# A minibinder against a Saprospirales glutathione peroxidase

The starting design was a helical minibinder of 94 residues that lay against a glutathione peroxidase from Saprospirales, mainly through its second and third helices. All structures here were computed rather than measured, as was every verdict on binding.

Target sequence: MKAIYDIEIKGIDGSRIDLHQYEGKKILIVNVASECGYTPQYTQMQELYDNYQDSLVVIGVPCDDFGGQEPGSHEEILKFCKSKYSVTFPMTEKVGIIHHTHPLFQFLSQKSLNGRLETDVTWNFHKFIIDEQGHLLAHFPSSISPLSDDIISLIATDHGG

Starting binder: RERLVKALIELLEKLIEKSQNFPFFLAYLKETLDEVKNEPEEYTVETLVRRARNAAMEYGPRHPPPGVDKEEAKKEAQRIYRKFEEAYEEYENQ

A model of the two together, with the target as the first chain:
Amino acid sequence: MKAIYDIEIKGIDGSRIDLHQYEGKKILIVNVASECGYTPQYTQMQELYDNYQDSLVVIGVPCDDFGGQEPGSHEEILKFCKSKYSVTFPMTEKVGIIHHTHPLFQFLSQKSLNGRLETDVTWNFHKFIIDEQGHLLAHFPSSISPLSDDIISLIATDHGG
Amino acid sequence: RERLVKALIELLEKLIEKSQNFPFFLAYLKETLDEVKNEPEEYTVETLVRRARNAAMEYGPRHPPPGVDKEEAKKEAQRIYRKFEEAYEEYENQ
């Protein structure tokens, strides 16, 4: 089973995000946008992160491919997240999912790469949960709240190997 | 420009009326309406057009009312957006 940790992605502030730092924690990865009907889910993402910081990291991944709903620069996106939703979890650089698919989303979408699930991301705010050893555990469509019982149940359960 | 702001407000109010069963989309519409009413000067013409189009586009395909055929919801979204589009055409012709 393949782990996510060797995949490289930059933080929205230009820093390097080394996924190895999250070994031992679950990872919730969400493709996000600032002008989407689901954008208020930032509130639930932050609440989940606040409640489970010892065992979970949340990573927001901006993408403009779904409806053109993330048009801003990295600086504008970061300002939006911090000022409107008080986001403290990591945000990455803006990536492609439909166009010029970033290796992170190749891994998340393709069973041949992640060893578990085949899915298409079709809208903003799709969710992927990675277990404490870096393996893809589950995914959820846009309409599912980050605070849904299904997501909380997975986050609160130790999936150690 | 004031006409476009008013047209966006009317569009958002109509979509709010029709979107009561979708708590995230409803929240998004209400937050957008509050922003455009209280700080309209922060909205460029490009932003007004983008926000109107995006809100209408999401109403039909993403958030169809319960029991409503998707094509009917899409047509209603187009009618709601048409009113904004008419204001934008008048703006461009001035």

Binder helix 2 set Phe24, Phe25, Ala27 and Tyr28 against the target's Glu35–Gly37 loop and the helix that follows it, while the binder's Glu31 and Glu35 paired with target Lys84. From helix 3, Arg50, Arg51 and Glu58 met the same loop and its neighbours, and the binder's Arg62 rested on target Trp123. Each mutant was made from the best design so far, the current lead, and compared with it.

## Helix 2 and the loop after helix 3

There was reason to expect that F25V, in helix 2, would make binding much weaker. Phe25 had packed on target Gly37 and shared a backbone-to-backbone hydrogen bond with it; with valine, no reliable pose emerged. A short, β-branched side chain may cover the glycine poorly or disturb the helix that presents this bond.

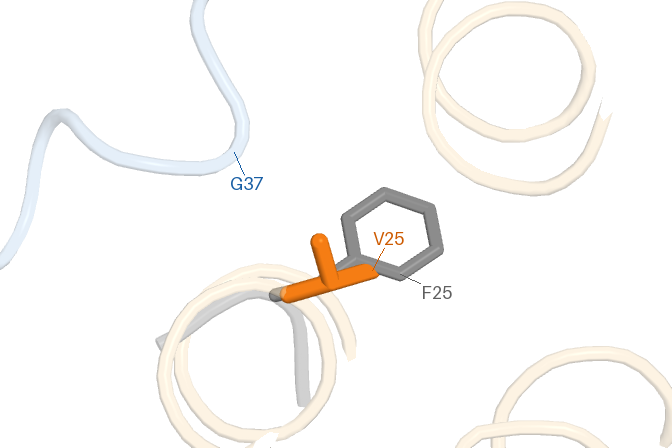
The F25V swap beside target Gly37, with the old side chain gray, the new one orange and target residues blue. These views use one predicted model apiece and draw its polar contacts as dashes; some don't hold up in repeat predictions, and the text doesn't count them.

For F24D, next door, the predicted takeaway was that binding deteriorated. The phenyl ring had lain across target Tyr38, Gln41, Gln44 and Ser145. Aspartate kept Tyr38 and hydrogen-bonded to Gln41, which apparently did not repay the lost coverage. The salt bridge from binder Glu31 to target Lys84 also disappeared.

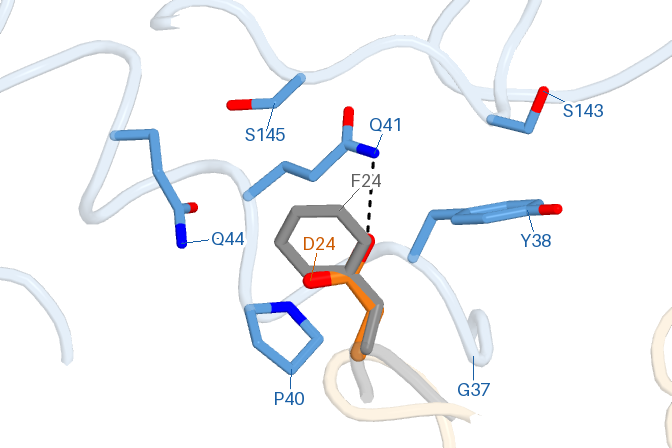
F24D with target Tyr38, Gln41, Gln44 and Ser145.

Following R62V, in the loop after helix 3, the modelled complex showed improved binding. Arginine had packed only on target Trp123, whereas valine reached Tyr38 as well. A compact hydrocarbon probably suits these aromatic rings better than a long, charged chain. This mutant became the current lead.

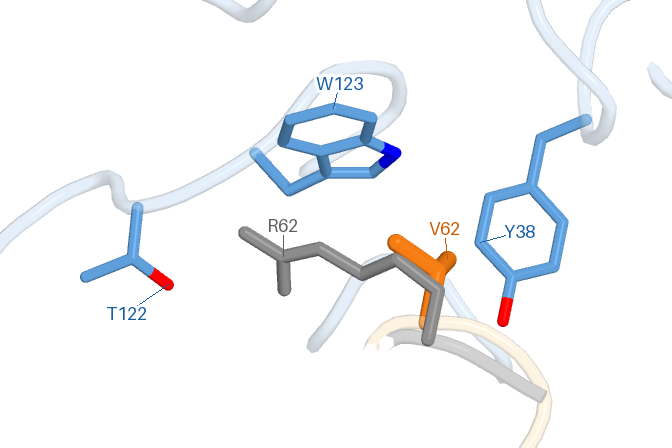
R62V with target Tyr38, Thr122 and Trp123.

## Around the target's Cys36 and Pro40

The model suggested that Y28W, in helix 2, left affinity far lower than before. Tyrosine had packed on target Glu35, Cys36, Gly37 and Pro40 and hydrogen-bonded to the backbone of that glutamate. Tryptophan lost Glu35 entirely, and its bulk seemed to shift the fit: binder Met57 and Glu58 gained packing on target Gly67 and Cys36, respectively, while Phe25 lost its packing on target Gly37 and Glu31 on target Lys84.

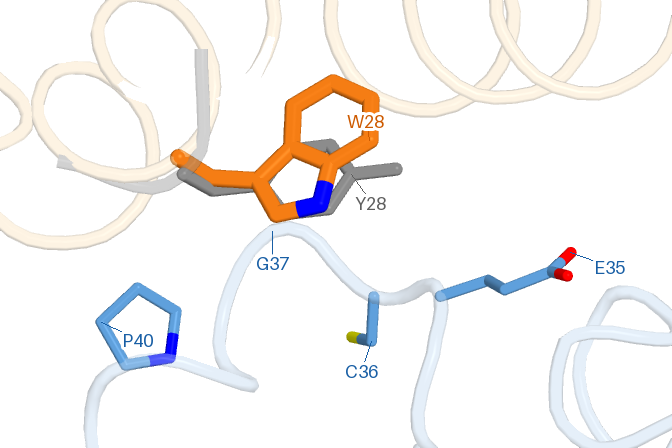
Y28W with target Glu35, Cys36, Gly37 and Pro40.

The E58N mutant, in helix 3, was predicted to be much less able to bind. Glutamate had hydrogen-bonded to the target's Gly37 backbone and to Gln69 while packing on Trp123. Asparagine, shorter and uncharged, presumably could not bridge these partners, and the binder could no longer be placed with confidence.

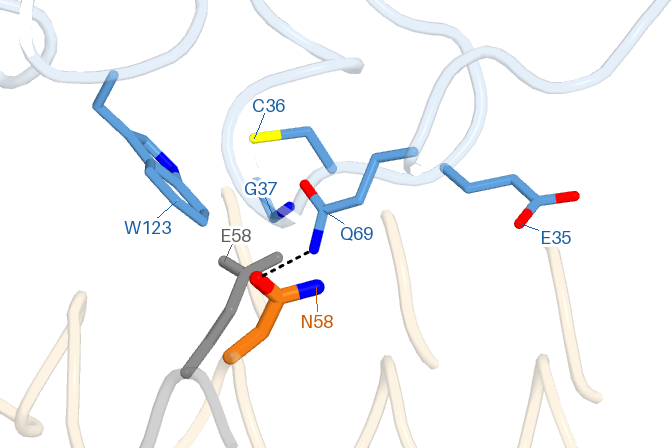
E58N with target Gly37, Gln69 and Trp123.

Relative to the current lead, A27V in helix 2 seemed, in the model, to disfavor complex formation. Both residues packed on target Pro40, so the contacts offered no explanation, though valine's lower helix propensity may have contributed.

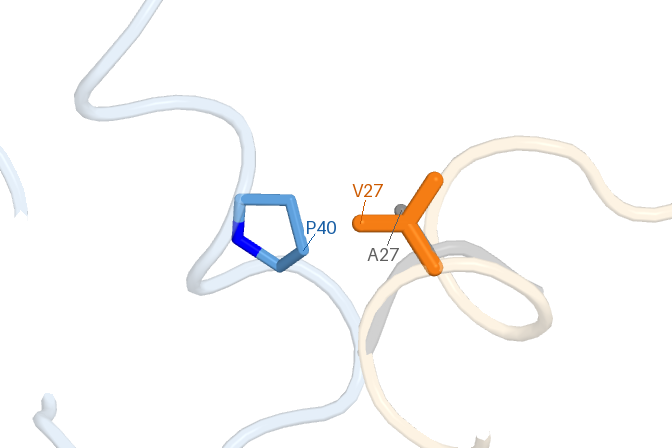
A27V beside target Pro40.

There was reason to expect that F24L would weaken binding greatly. In the current lead, Phe24 also reached target Pro40; leucine kept only that and Gln41. Binder Phe25 lost its backbone bond to target Gly37, and Ala27 left Pro40. Since leucine fared badly as well as aspartate, hydrophobicity alone seemed insufficient, and the broad, flat ring probably mattered.

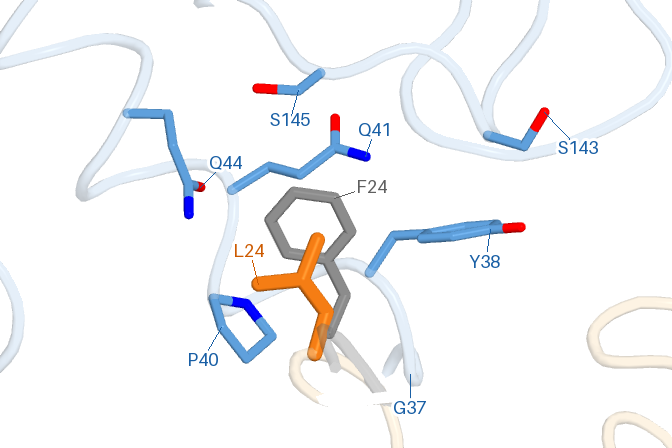
F24L with target Tyr38, Pro40, Gln41, Gln44 and Ser145.

## The flank toward Lys84 and the binder's loops

For A27Q and E31D together, both in helix 2, the computed takeaway was that binding improved. Glutamine packed on target Pro40 as alanine had. Glu31 had packed on target Lys84 and hydrogen-bonded to Tyr85, while aspartate merely grazed Tyr85. These contacts did not explain the gain, and neither swap could be credited alone. Both were carried forward.

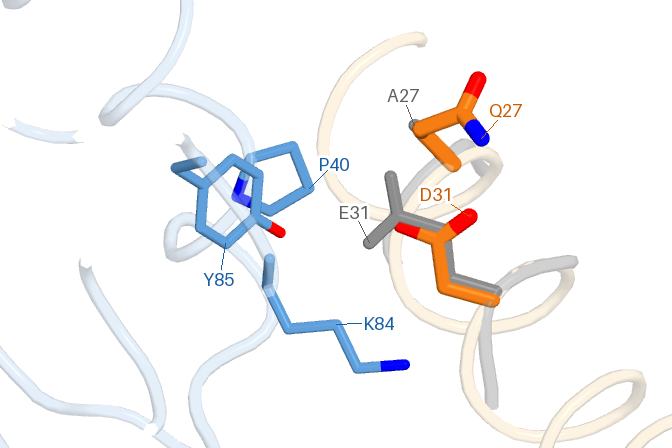
A27Q and E31D with target Pro40, Lys84 and Tyr85.

Following T44N, in the loop between helices 2 and 3, predicted binding was essentially unchanged. Neither small polar residue made steady contact with the target, and the current lead kept its threonine.

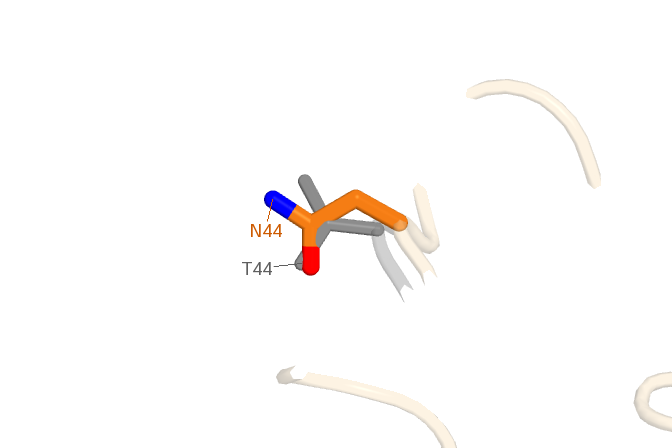
T44N, with no target residue near enough to be drawn.

The model suggested that F24D with Y28F left affinity lower than before. Asp24 again traded broad packing for contact with target Tyr38 and a hydrogen bond to Gln41. Phe28 preserved tyrosine's packing but, lacking the hydroxyl, lost the bond to the target's Glu35 backbone. F24D alone had already hurt an earlier lead, so the hydroxyl's own worth remained uncertain.

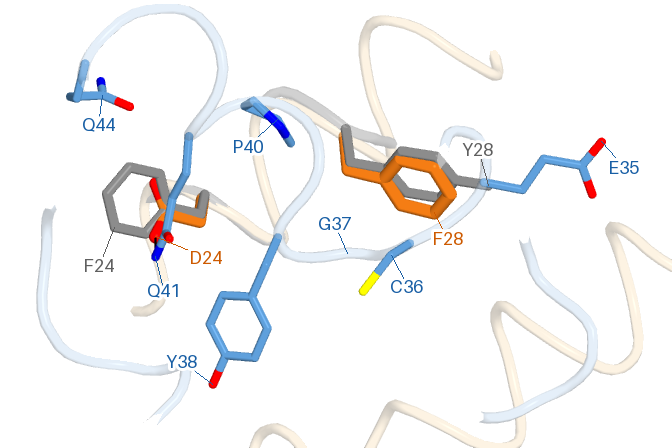
F24D and Y28F with target Glu35, Cys36, Gly37, Tyr38, Pro40 and Gln41.

The D31F mutant was predicted to be less able to bind. Aspartate had only brushed target Tyr85, and phenylalanine found no steady partner. Removing a negative charge near target Lys84 and leaving an unpartnered hydrophobic ring could both have been costly.

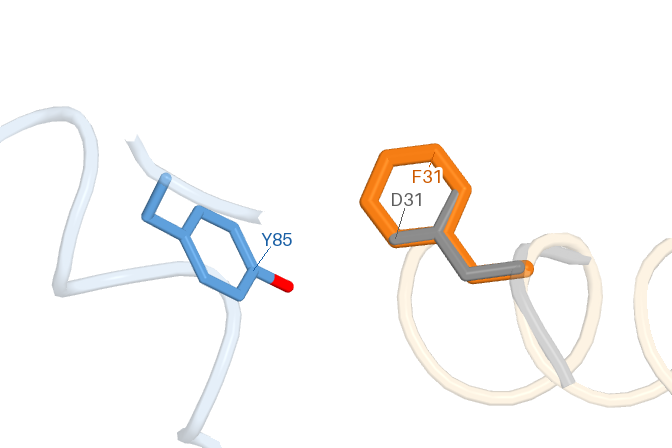
D31F beside target Tyr85.

## Helices 3 and 4

Relative to the current lead, R51E with E58L, both in helix 3, appeared in the model to disfavor complex formation strongly. Arg51 had packed on target Glu35, and Glu58 had tied together target Gly37, Gln69 and Trp123; the double mutant had no dependable pose. Glu51 might repel the target's glutamate, and a leucine side chain cannot hydrogen-bond, but the two effects could not be separated.

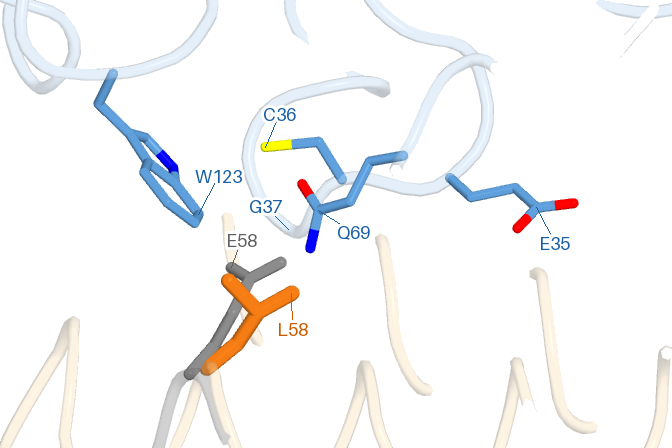
E58L, with the mutant laid onto the earlier design's pose, beside target Gly37, Gln69 and Trp123.

There was reason to expect that R51K would make binding weaker. Lysine kept the positive charge but lost steady contact with target Glu35, suggesting that arginine's reach and flat guanidinium group mattered beyond charge alone.

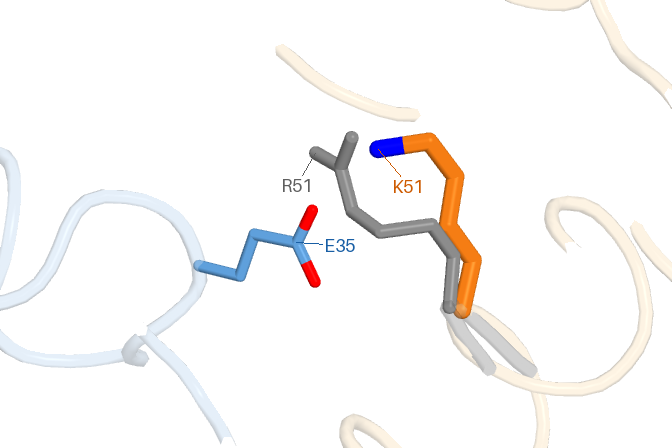
R51K beside target Glu35.

For A77G, in helix 4, the predicted takeaway was that binding improved. Neither residue had a steady target contact, and glycine usually destabilizes helices, so the gain went unexplained. This mutant became the current lead.

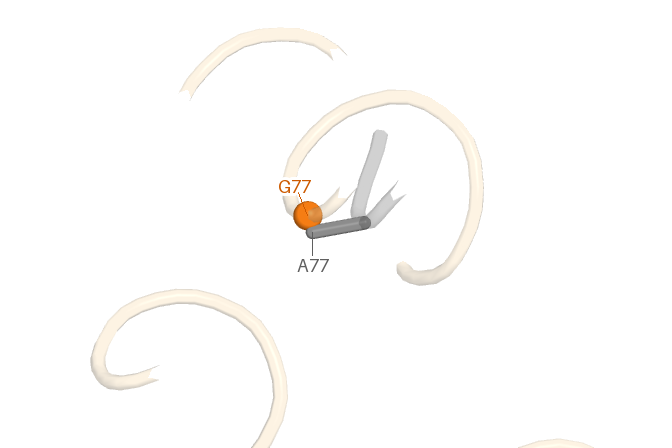
A77G, with no target residue near enough to be drawn.

## Along the target's Glu35–Tyr38 stretch

Following R50L, in helix 3, the modelled complex showed severely impaired binding. Arginine had formed a salt bridge with target Glu35 and packed on Pro71; leucine hardly reached either. Binder Arg51 took over the salt bridge, but Tyr28 lost its bond to that glutamate's backbone. Arg50 may therefore have helped seat helix 2 as well.

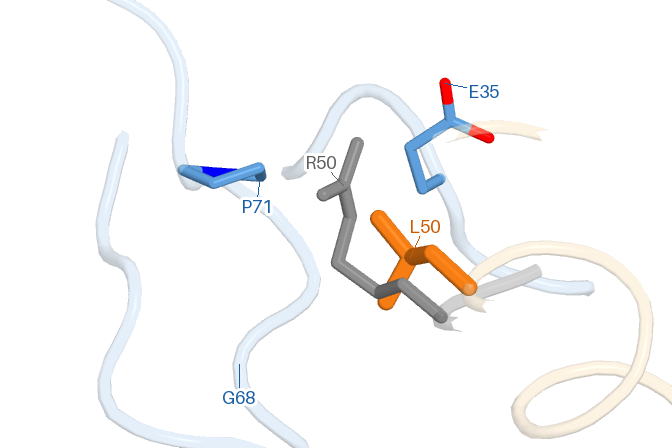
R50L with target Glu35, Gly68 and Pro71.

The model suggested that F24W with H63I left affinity far lower than before. Trp24 covered much the same patch as phenylalanine, adding target Pro40 and a hydrogen bond to Gln44. In the loop after helix 3, Ile63 kept histidine's packing on target Tyr38 and added Gly37. Binder Arg51 also gained a salt bridge to target Glu35. However, Phe25 lost its backbone bond to target Gly37, Val62 left target Tyr38, and the binder's Glu35 parted from target Lys84. The new contacts seemed to come at the expense of the overall fit, though neither swap could be blamed alone.

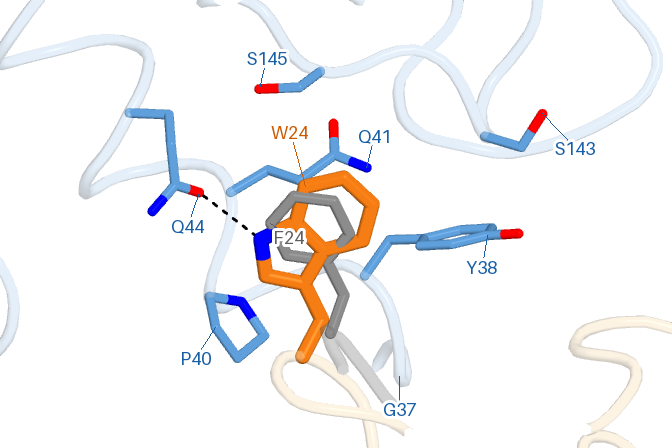
F24W with target Tyr38, Pro40, Gln41, Gln44 and Ser145.

The Y28L mutant was predicted to be much less able to bind. Leucine kept target Gly37 and Pro40 but lost Cys36 and Glu35, hydrogen bond included. Like tryptophan, it failed to engage the glutamate, suggesting that this site called for a ring of tyrosine's shape.

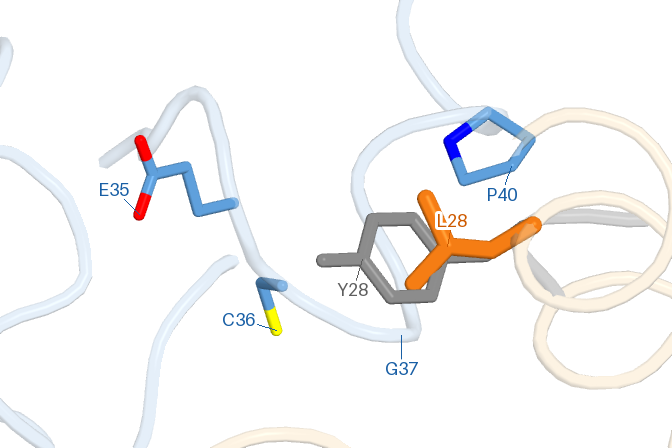
Y28L with target Glu35, Cys36, Gly37 and Pro40.

## What this target wants from a binder

The best design carried A27Q, E31D, R62V and A77G. It was predicted to bind far better than the start, with a confidently modelled interface.

Final binder: RERLVKALIELLEKLIEKSQNFPFFLQYLKDTLDEVKNEPEEYTVETLVRRARNAAMEYGPVHPPPGVDKEEAKKEGQRIYRKFEEAYEEYENQ

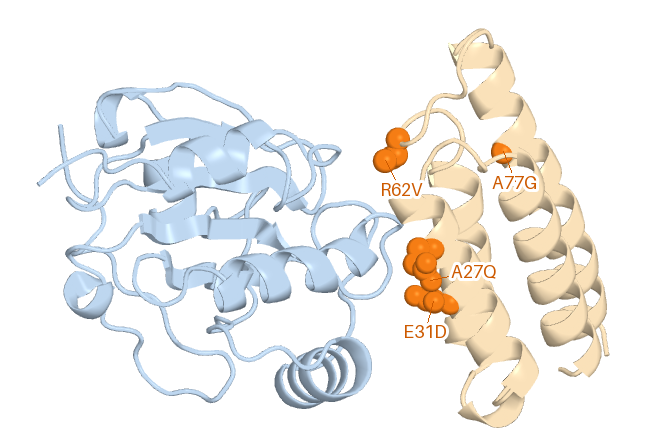
The final complex, with the target pale blue, the binder pale orange and the side chains that differ from the start as orange spheres.

The predictions favored an aromatic core on binder helix 2: Phe24 across the target's Tyr38 and nearby glutamines, Phe25 on Gly37 with its backbone bond intact, and Tyr28 along the Glu35–Gly37 loop. On helix 3 they favored arginines at 50 and 51 facing target Glu35, and a glutamate at 58 reaching target Gly37, Gln69 and Trp123. In the final model, binder Asn54 also hydrogen-bonded to the target's Gly67 backbone, though it was never varied.

At the edges, the predictions favored a compact, hydrophobic Val62 against target Tyr38 and Trp123, and Gln27 together with Asp31. In the final model, Asp31 joined the binder's Glu35 in salt bridges to target Lys84. Gly77 was favored for no evident reason.

They argued against replacing the core rings with aliphatic, charged or bulkier side chains, shortening or neutralizing the charged residues of helix 3, and placing valine at 27 or phenylalanine at 31. Extra contacts were also a poor bargain when the bonds to the backbone of the target's Glu35–Gly37 loop were lost.